The starting design is a helical minibinder of 79 residues, and it has no settled place on its target: the modelling cannot say with confidence how the two fit together. That target is a DUF6624 domain-containing protein from Actinomycetes, possibly a single domain of it.

Target sequence: MAQHADQDLPFQLHALQLLTAAVEAGEALPRHFAYLTDRCQVAQQQEQTYGTQYFDNNKGYYGPRPIADPDRLDERRATVGLGPHAEYDAEIRARYGYPPATSEETGR

Starting binder sequence: SFEEEFVKKFVEKTKTMSDEEFEDLVDKFLNYLIDMARAVKNNPNLTEEEIERYFSELGDALIAEDDERMEELLRIVSQ

Here is the predicted structure of the unmutated complex.
Amino acid sequence: MAQHADQDLPFQLHALQLLTAAVEAGEALPRHFAYLTDRCQVAQQQEQTYGTQYFDNNKGYYGPRPIADPDRLDERRATVGLGPHAEYDAEIRARYGYPPATSEETGR
Amino acid sequence: SFEEEFVKKFVEKTKTMSDEEFEDLVDKFLNYLIDMARAVKNNPNLTEEEIERYFSELGDALIAEDDERMEELLRIVSQ
Repeated sequence: MAQHADQDLPFQLHALQLLTAAVEAGEALPRHFAYLTDRCQVAQQQEQTYGTQYFDNNKGYYGPRPIADPDRLDERRATVGLGPHAEYDAEIRARYGYPPATSEETGR
Repeated sequence: SFEEEFVKKFVEKTKTMSDEEFEDLVDKFLNYLIDMARAVKNNPNLTEEEIERYFSELGDALIAEDDERMEELLRIVSQ
């Protein structure tokens, strides 16, 4: 759908939006809702709300795609019942075989 | 509608999944959606009604975790 720009581009976004609304309404786990919310935002070229979408640029960067208002990220995550983003970051890097982010390069 | 039925089935299926299982299911679905869209673009013989039906059947196959059916659907639209 994303590569079928003239006819089917809206279908992929529509499918993601329906999944997001369904997960929100269906008492789904908080991380599932956050994942789909962020997928919708990335598909619309927006900054993500919960920091779940990651990107490998094949040039040595692996990390989150742009995050809206990063200073308040953990506050937003907490409103939907998620833990700190740093814990998620460690999980997703381990899942896909990347080393942990260093605190000198990413943290303060 | 098919979309409303798919959404209910998707929620019911995924509400007990781990985060990793959920993310993998969503990624698989989106990858098949992309491949199907590309194949449909390159197949002038498909009607809009057939296209809608095949995407609906892809959703059903995802819910059933019927990987063989998803591959079959991709082959059908690629002919």

All structures and binding changes described here are computed predictions, not laboratory observations. Each step makes one substitution in the binder and compares the result with the working design, the best variant up to that point.

## Step 1: Phe22→Leu

If the binder is given Phe22→Leu, it is expected to bind the target worse. The substitution trades an aromatic ring in helix 2 for a smaller, branched side chain. Neither version has a reliable placement on the target, so no contact can explain the drop. Phe22 stays.

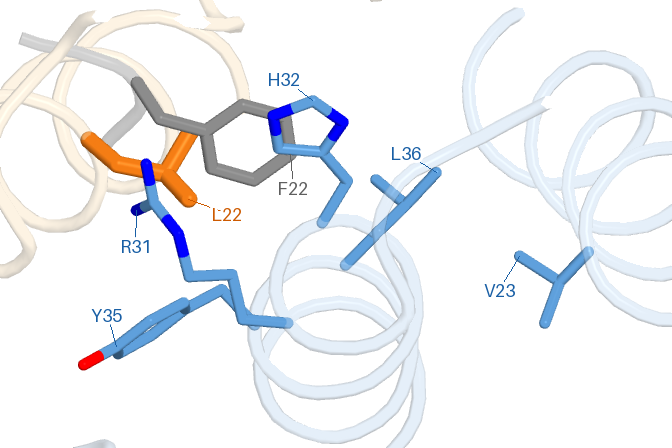
Phe22→Leu near target His32, Tyr35 and Leu36, with the old side chain in gray, the new one in orange and target residues in blue. The close-ups each come from a single predicted structure, whose polar contacts are dashed; the text goes by what most predictions agree on, which may be fewer bonds.

## Step 2: Asp27→Tyr

For the Asp27→Tyr variant, the predicted interface is weaker. A small acidic side chain in helix 2 becomes a large, neutral ring. With the binding geometry uncertain before and after, we cannot tell whether charge or size is responsible. The working design keeps Asp27.

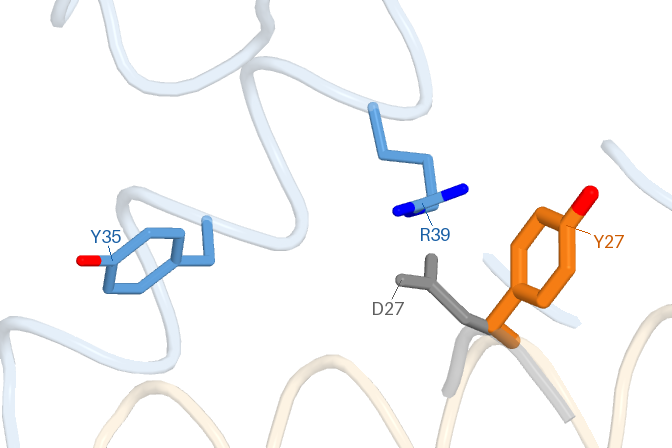
Asp27→Tyr, shown with target Tyr35 and Arg39.

## Step 3: Val11→Ser

Val11→Ser makes little difference to predicted binding. It puts a small polar group in place of a hydrophobic one in helix 1, and the binder still finds no definite position on the target. The substitution is not carried forward.

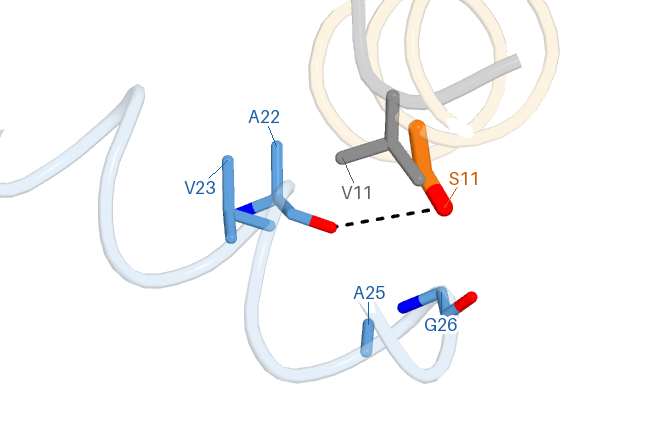
Val11→Ser beside target Ala22, Val23, Ala25 and Gly26.

## Step 4: Val40→His

Swapped into the working design, Val40→His leaves predicted binding about where it was. Histidine offers a polar ring late in helix 2, but the complex remains too uncertain to assign it a partner. The starting sequence is still the working design.

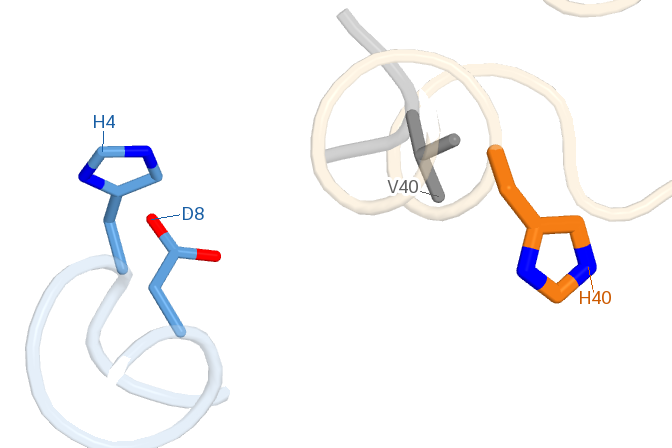
Val40→His, shown with target His4 and Asp8.

## Step 5: Glu20→Phe

Given Glu20→Phe, the binder is predicted to bind the target far better. It now takes up a well-defined position, with the new ring in helix 2 resting against target Tyr88, Glu91, Ile92 and Arg95.

Tyrosine and isoleucine offer a nonpolar surface, as do the carbon stems of the two charged residues. Phenylalanine plausibly anchors the binder on this patch, whereas glutamate would be costly to bury and could be repelled by target Glu91. Phe20 joins the working design.

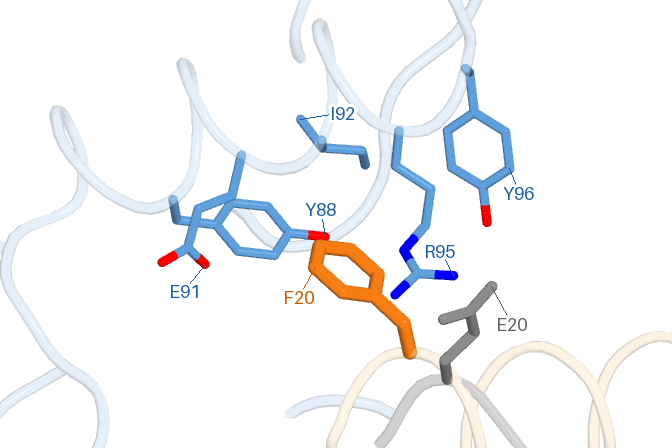
Glu20→Phe among target Tyr88, Glu91, Ile92, Arg95 and Tyr96.

## Step 6: Glu23→Phe

The Glu23→Phe variant is predicted to bind worse. In helix 2, Glu23 lies against target Tyr35, forms a salt bridge with target Arg39 and hydrogen-bonds to target Gln53. Phenylalanine keeps only the tyrosine contact. Packing elsewhere is both gained and lost, but the missing polar interactions are the likeliest cause. Glu23 stays.

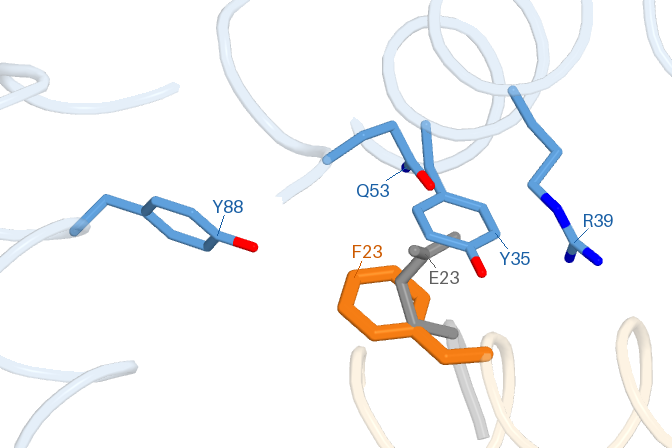
Glu23→Phe with target Tyr35, Arg39, Gln53 and Tyr88.

## Step 7: Lys41→Tyr

Lys41→Tyr has no real effect on modelled binding. In this working design the lysine, late in helix 2, has no consistent partner on the target, and tyrosine only grazes target Gln7. The ring apparently covers too little surface to matter, and it is not kept.

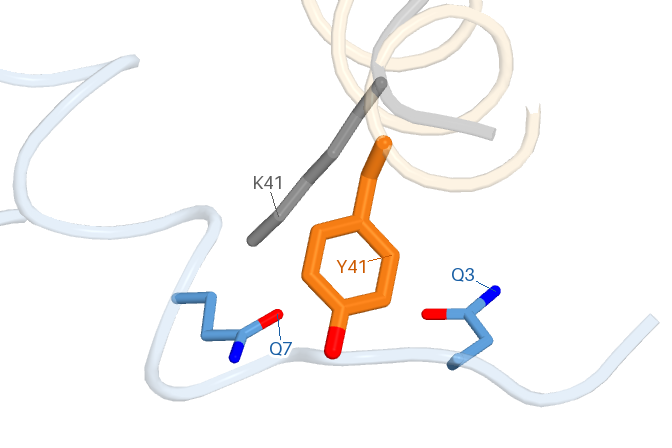
Lys41→Tyr near target Gln3 and Gln7.

## Step 8: Leu30→Arg

Placed in the working design, Leu30→Arg hardly alters computed binding. Leu30, in helix 2, sits against target Leu16. Arginine gives up that contact and brings a positive charge close to target Arg39, while binder Phe10 loses touch with target Val23. These changes look unfavorable, so the contacts do not explain the tolerance. Leu30 is retained.

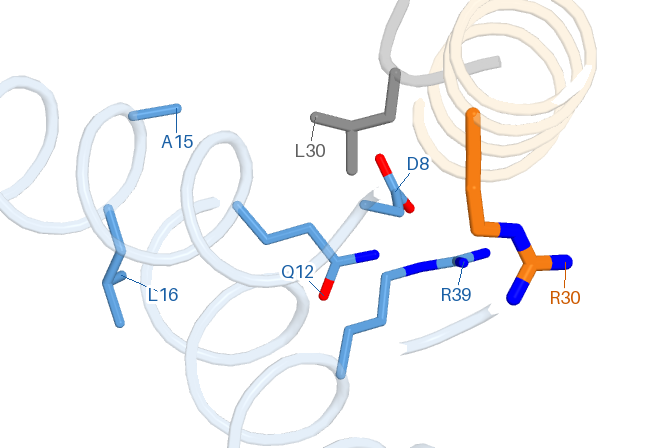
Leu30→Arg with target Gln12, Ala15, Leu16 and Arg39.

## Step 9: Glu23→Leu

If the binder receives Glu23→Leu, it is predicted to bind worse. Like phenylalanine, leucine still meets target Tyr35 but cannot make the salt bridge to target Arg39 or the hydrogen bond to target Gln53. Binder Phe10, Val11 and Val26 also lose contacts. Two hydrophobic replacements now suggest that this site favors the carboxylate, and Glu23 remains.

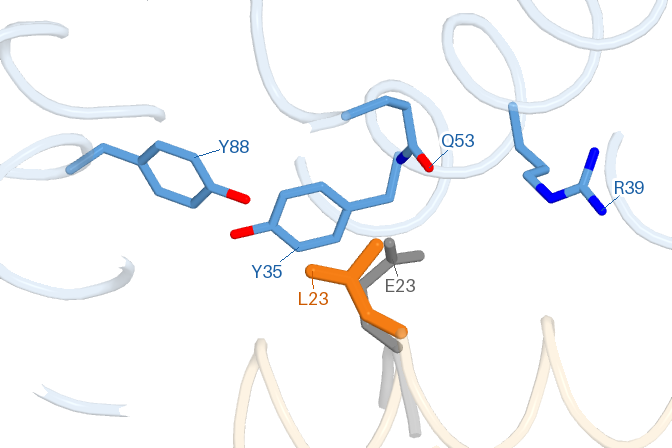
Glu23→Leu beside target Tyr35, Arg39, Gln53 and Tyr88.

## Step 10: Phe22→Leu

For Phe22→Leu, now made with Phe20 present, the modelled interface is far weaker. Binder Phe22 nestles against target His32, Tyr35 and Leu36, and with leucine the whole binder loses its clear placement. The broad, flat ring seems to fill this site in a way that leucine cannot, although both are hydrophobic. The substitution is dropped.

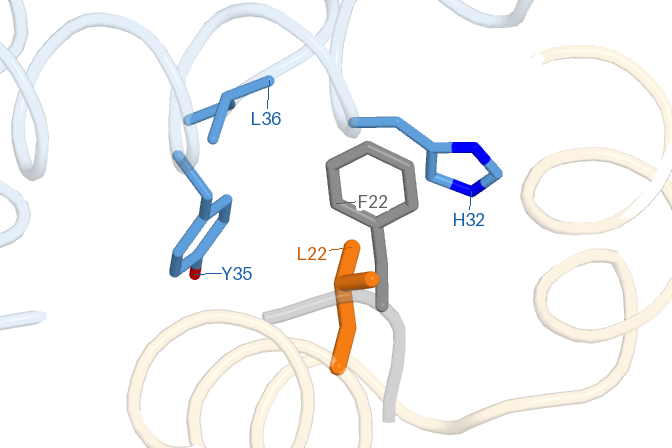
Phe22→Leu with target His32, Tyr35 and Leu36.

## Step 11: Arg38→Val

Arg38→Val is expected to leave binding much the same. Arg38, in helix 2, touches target Asp8 and forms a salt bridge with it, while the shorter valine makes no lasting contact. Elsewhere, binder Leu30 reaches target Gln12 and binder Phe10 parts from target Val23. The salt bridge may be worth little in this design, as is common for charge pairs exposed to water. Arg38 stays.

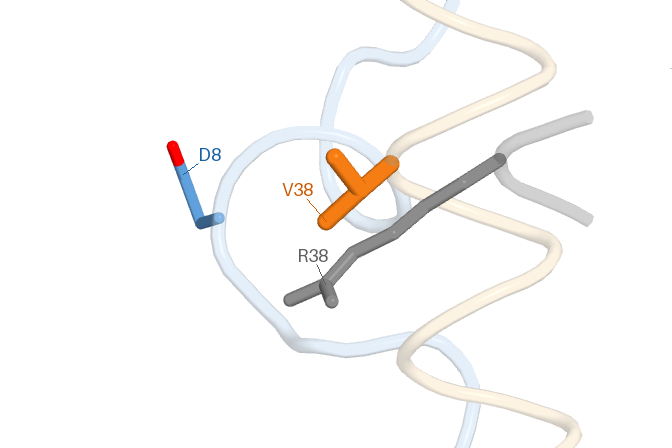
Arg38→Val next to target Asp8.

## Step 12: Val7→Gly

Swapped into the working design, Val7→Gly greatly boosts predicted binding. Val7, in helix 1, presses on target Ala22, whereas glycine only brushes target Ala22 and Gly26.

The gains appear elsewhere. Binder Val11 meets target Glu27, binder Val26 meets target Leu19, and a backbone hydrogen bond links binder Met17 to target His32, although binder Asp19 stops packing against target Arg31. A reasonable reading is that valine acts as a spacer, and removing it lets the surrounding surfaces settle together. Gly7 is carried forward.

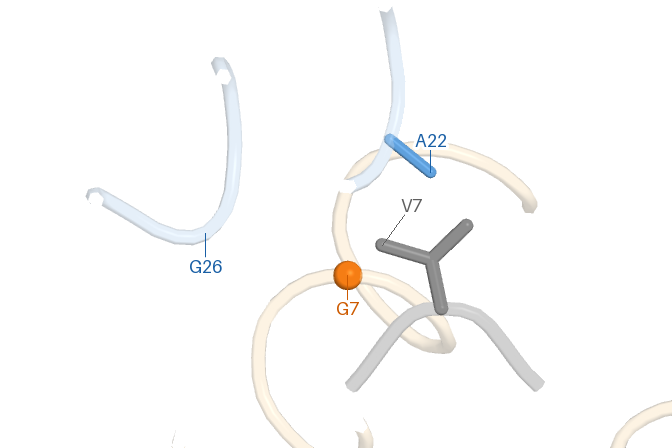
Val7→Gly opposite target Ala22 and Gly26.

## Step 13: Phe22→Leu

If the binder carrying Gly7 is given Phe22→Leu, it is predicted to bind far worse. Here the ring contacts target His32 and Leu36, and replacing it again leaves the arrangement of the complex uncertain. The change in helix 1 evidently cannot make up for its loss, so Phe22 is kept.

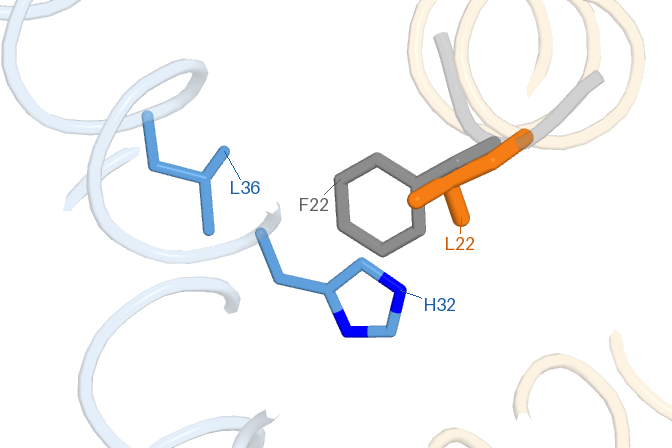
Phe22→Leu beside target His32 and Leu36.

## Step 14: Phe2→Trp

The Phe2→Trp variant is expected to bind about as well as the working design. At the start of helix 1, Phe2 has no persistent target contact at this stage, and the larger tryptophan just skims target Ala22. So light a touch presumably adds little, and the working design is unchanged.

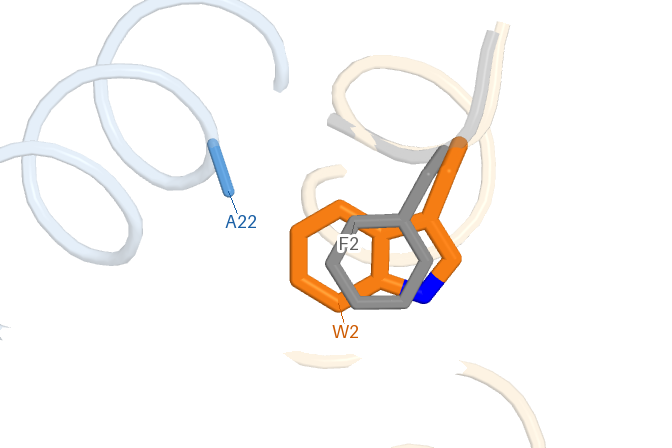
Phe2→Trp near target Ala22.

## Step 15: Thr14→Val

Thr14→Val is predicted to impair binding. The two side chains have nearly the same shape, with a methyl replacing a hydroxyl. Thr14, in helix 1, scarcely reaches target His32. Valine leans on it, and the backbone hydrogen bond between binder Met17 and that histidine disappears. The added packing seems a poor trade for the polar link, and Thr14 stays.

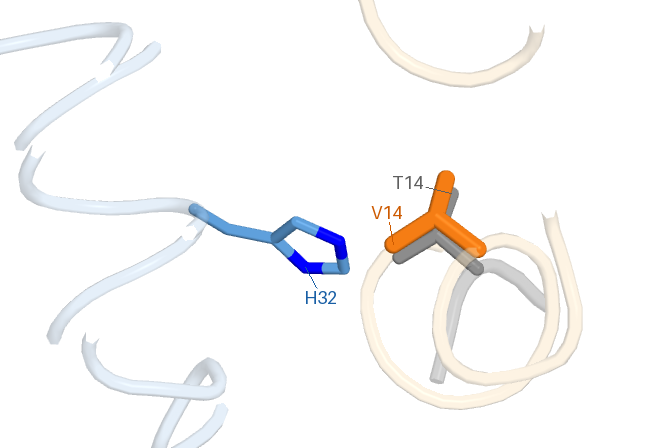
Thr14→Val next to target His32.

## Step 16: Phe29→Val

Introduced into the working design, Phe29→Val improves modelled binding. Both side chains contact target Leu19 from helix 2. With valine, binder Glu3 gains a contact with target Ala21, while binder Phe22 loses target Leu36 and binder Ala37 loses target Phe11. The smaller residue may let the helices seat more comfortably, though these mixed shifts do not establish why. Val29 enters the working design.

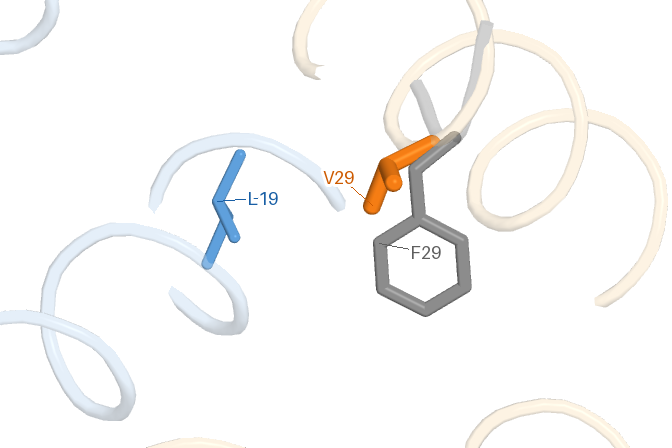
Phe29→Val beside target Leu19.

## Step 17: Leu30→Phe

With Leu30→Phe, the binder is expected to bind the target far worse. Leu30 now fits among target Ala15, Leu16, Leu19 and Arg39. Phenylalanine keeps the first two and adds target Gln12 but loses the others, and binder Val26 also comes away from target Leu19.

Since arginine is tolerated here in an earlier working design, size alone is an unlikely explanation. A rigid ring may pry the surfaces apart where a flexible chain can bend aside. Leu30 remains.

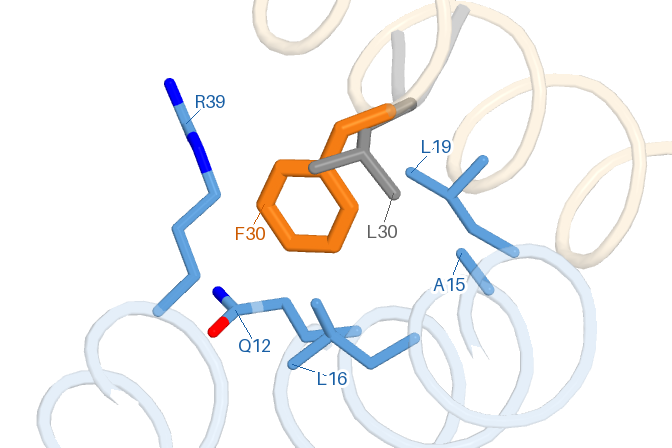
Leu30→Phe among target Gln12, Ala15, Leu16, Leu19 and Arg39.

## Step 18: Arg38→Leu

For the Arg38→Leu variant, the computed interface is weaker. Arg38 now lies against target Phe11 as well as pairing with target Asp8, while leucine makes only glancing contact with the aspartate. Binder Ala37 picks up target Phe11, but binder Leu33 loses target Ala15.

Valine removes the same salt bridge in step 11 at no clear predicted cost, so the drop may reflect the packing in this later design, or leucine's own shape. Arg38 is kept.

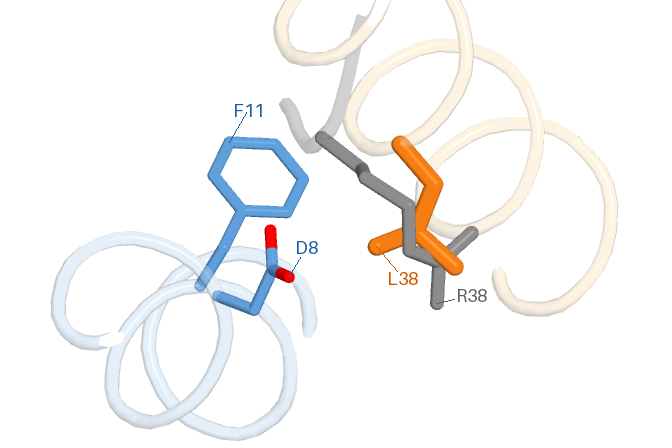
Arg38→Leu with target Asp8 and Phe11.

## The final design

The best design of the series carries Val7→Gly + Glu20→Phe + Phe29→Val. It is predicted to bind far better than the start, and its interface is modelled with confidence.

Final binder sequence: SFEEEFGKKFVEKTKTMSDFEFEDLVDKVLNYLIDMARAVKNNPNLTEEEIERYFSELGDALIAEDDERMEELLRIVSQ

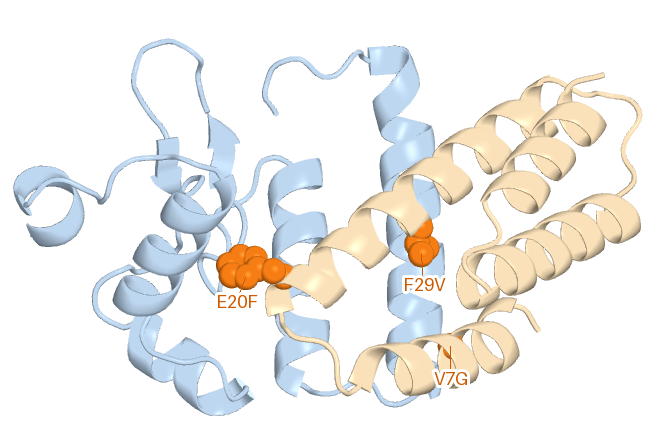
The final complex, with the target in pale blue, the binder in pale orange and the side chains that differ from the start as orange spheres.

## What this target wants

The predictions favor an interface carried mainly by binder helix 2, with two aromatic anchors. Phe20 covers the target patch around Tyr88 and Ile92, and Phe22 rests on target His32. Aliphatic side chains continue along the helix: binder Val26, Val29 and Leu30 gather around target Leu19, while binder Leu33 and Ile34 reach target Ala15, Phe11 and Gln12. At position 29, valine is preferred to phenylalanine.

Complementary charges border this strip. The best supported is binder Glu23, which engages target Arg39 and Gln53. Binder Asp19, Asp24 and Asp27 pair with target Arg31, Arg95 and Arg39 respectively, though the first two are untested. Binder Arg38 pairs with target Asp8, with mixed evidence for its importance.

In helix 1, the predictions favor glycine over valine at position 7, opposite target Ala22, and threonine over valine at position 14, beside target His32. The substitutions to avoid are a return to glutamate at binder position 20, leucine in place of the ring at 22, hydrophobic replacements for the acid at 23, and a rigid ring at 30.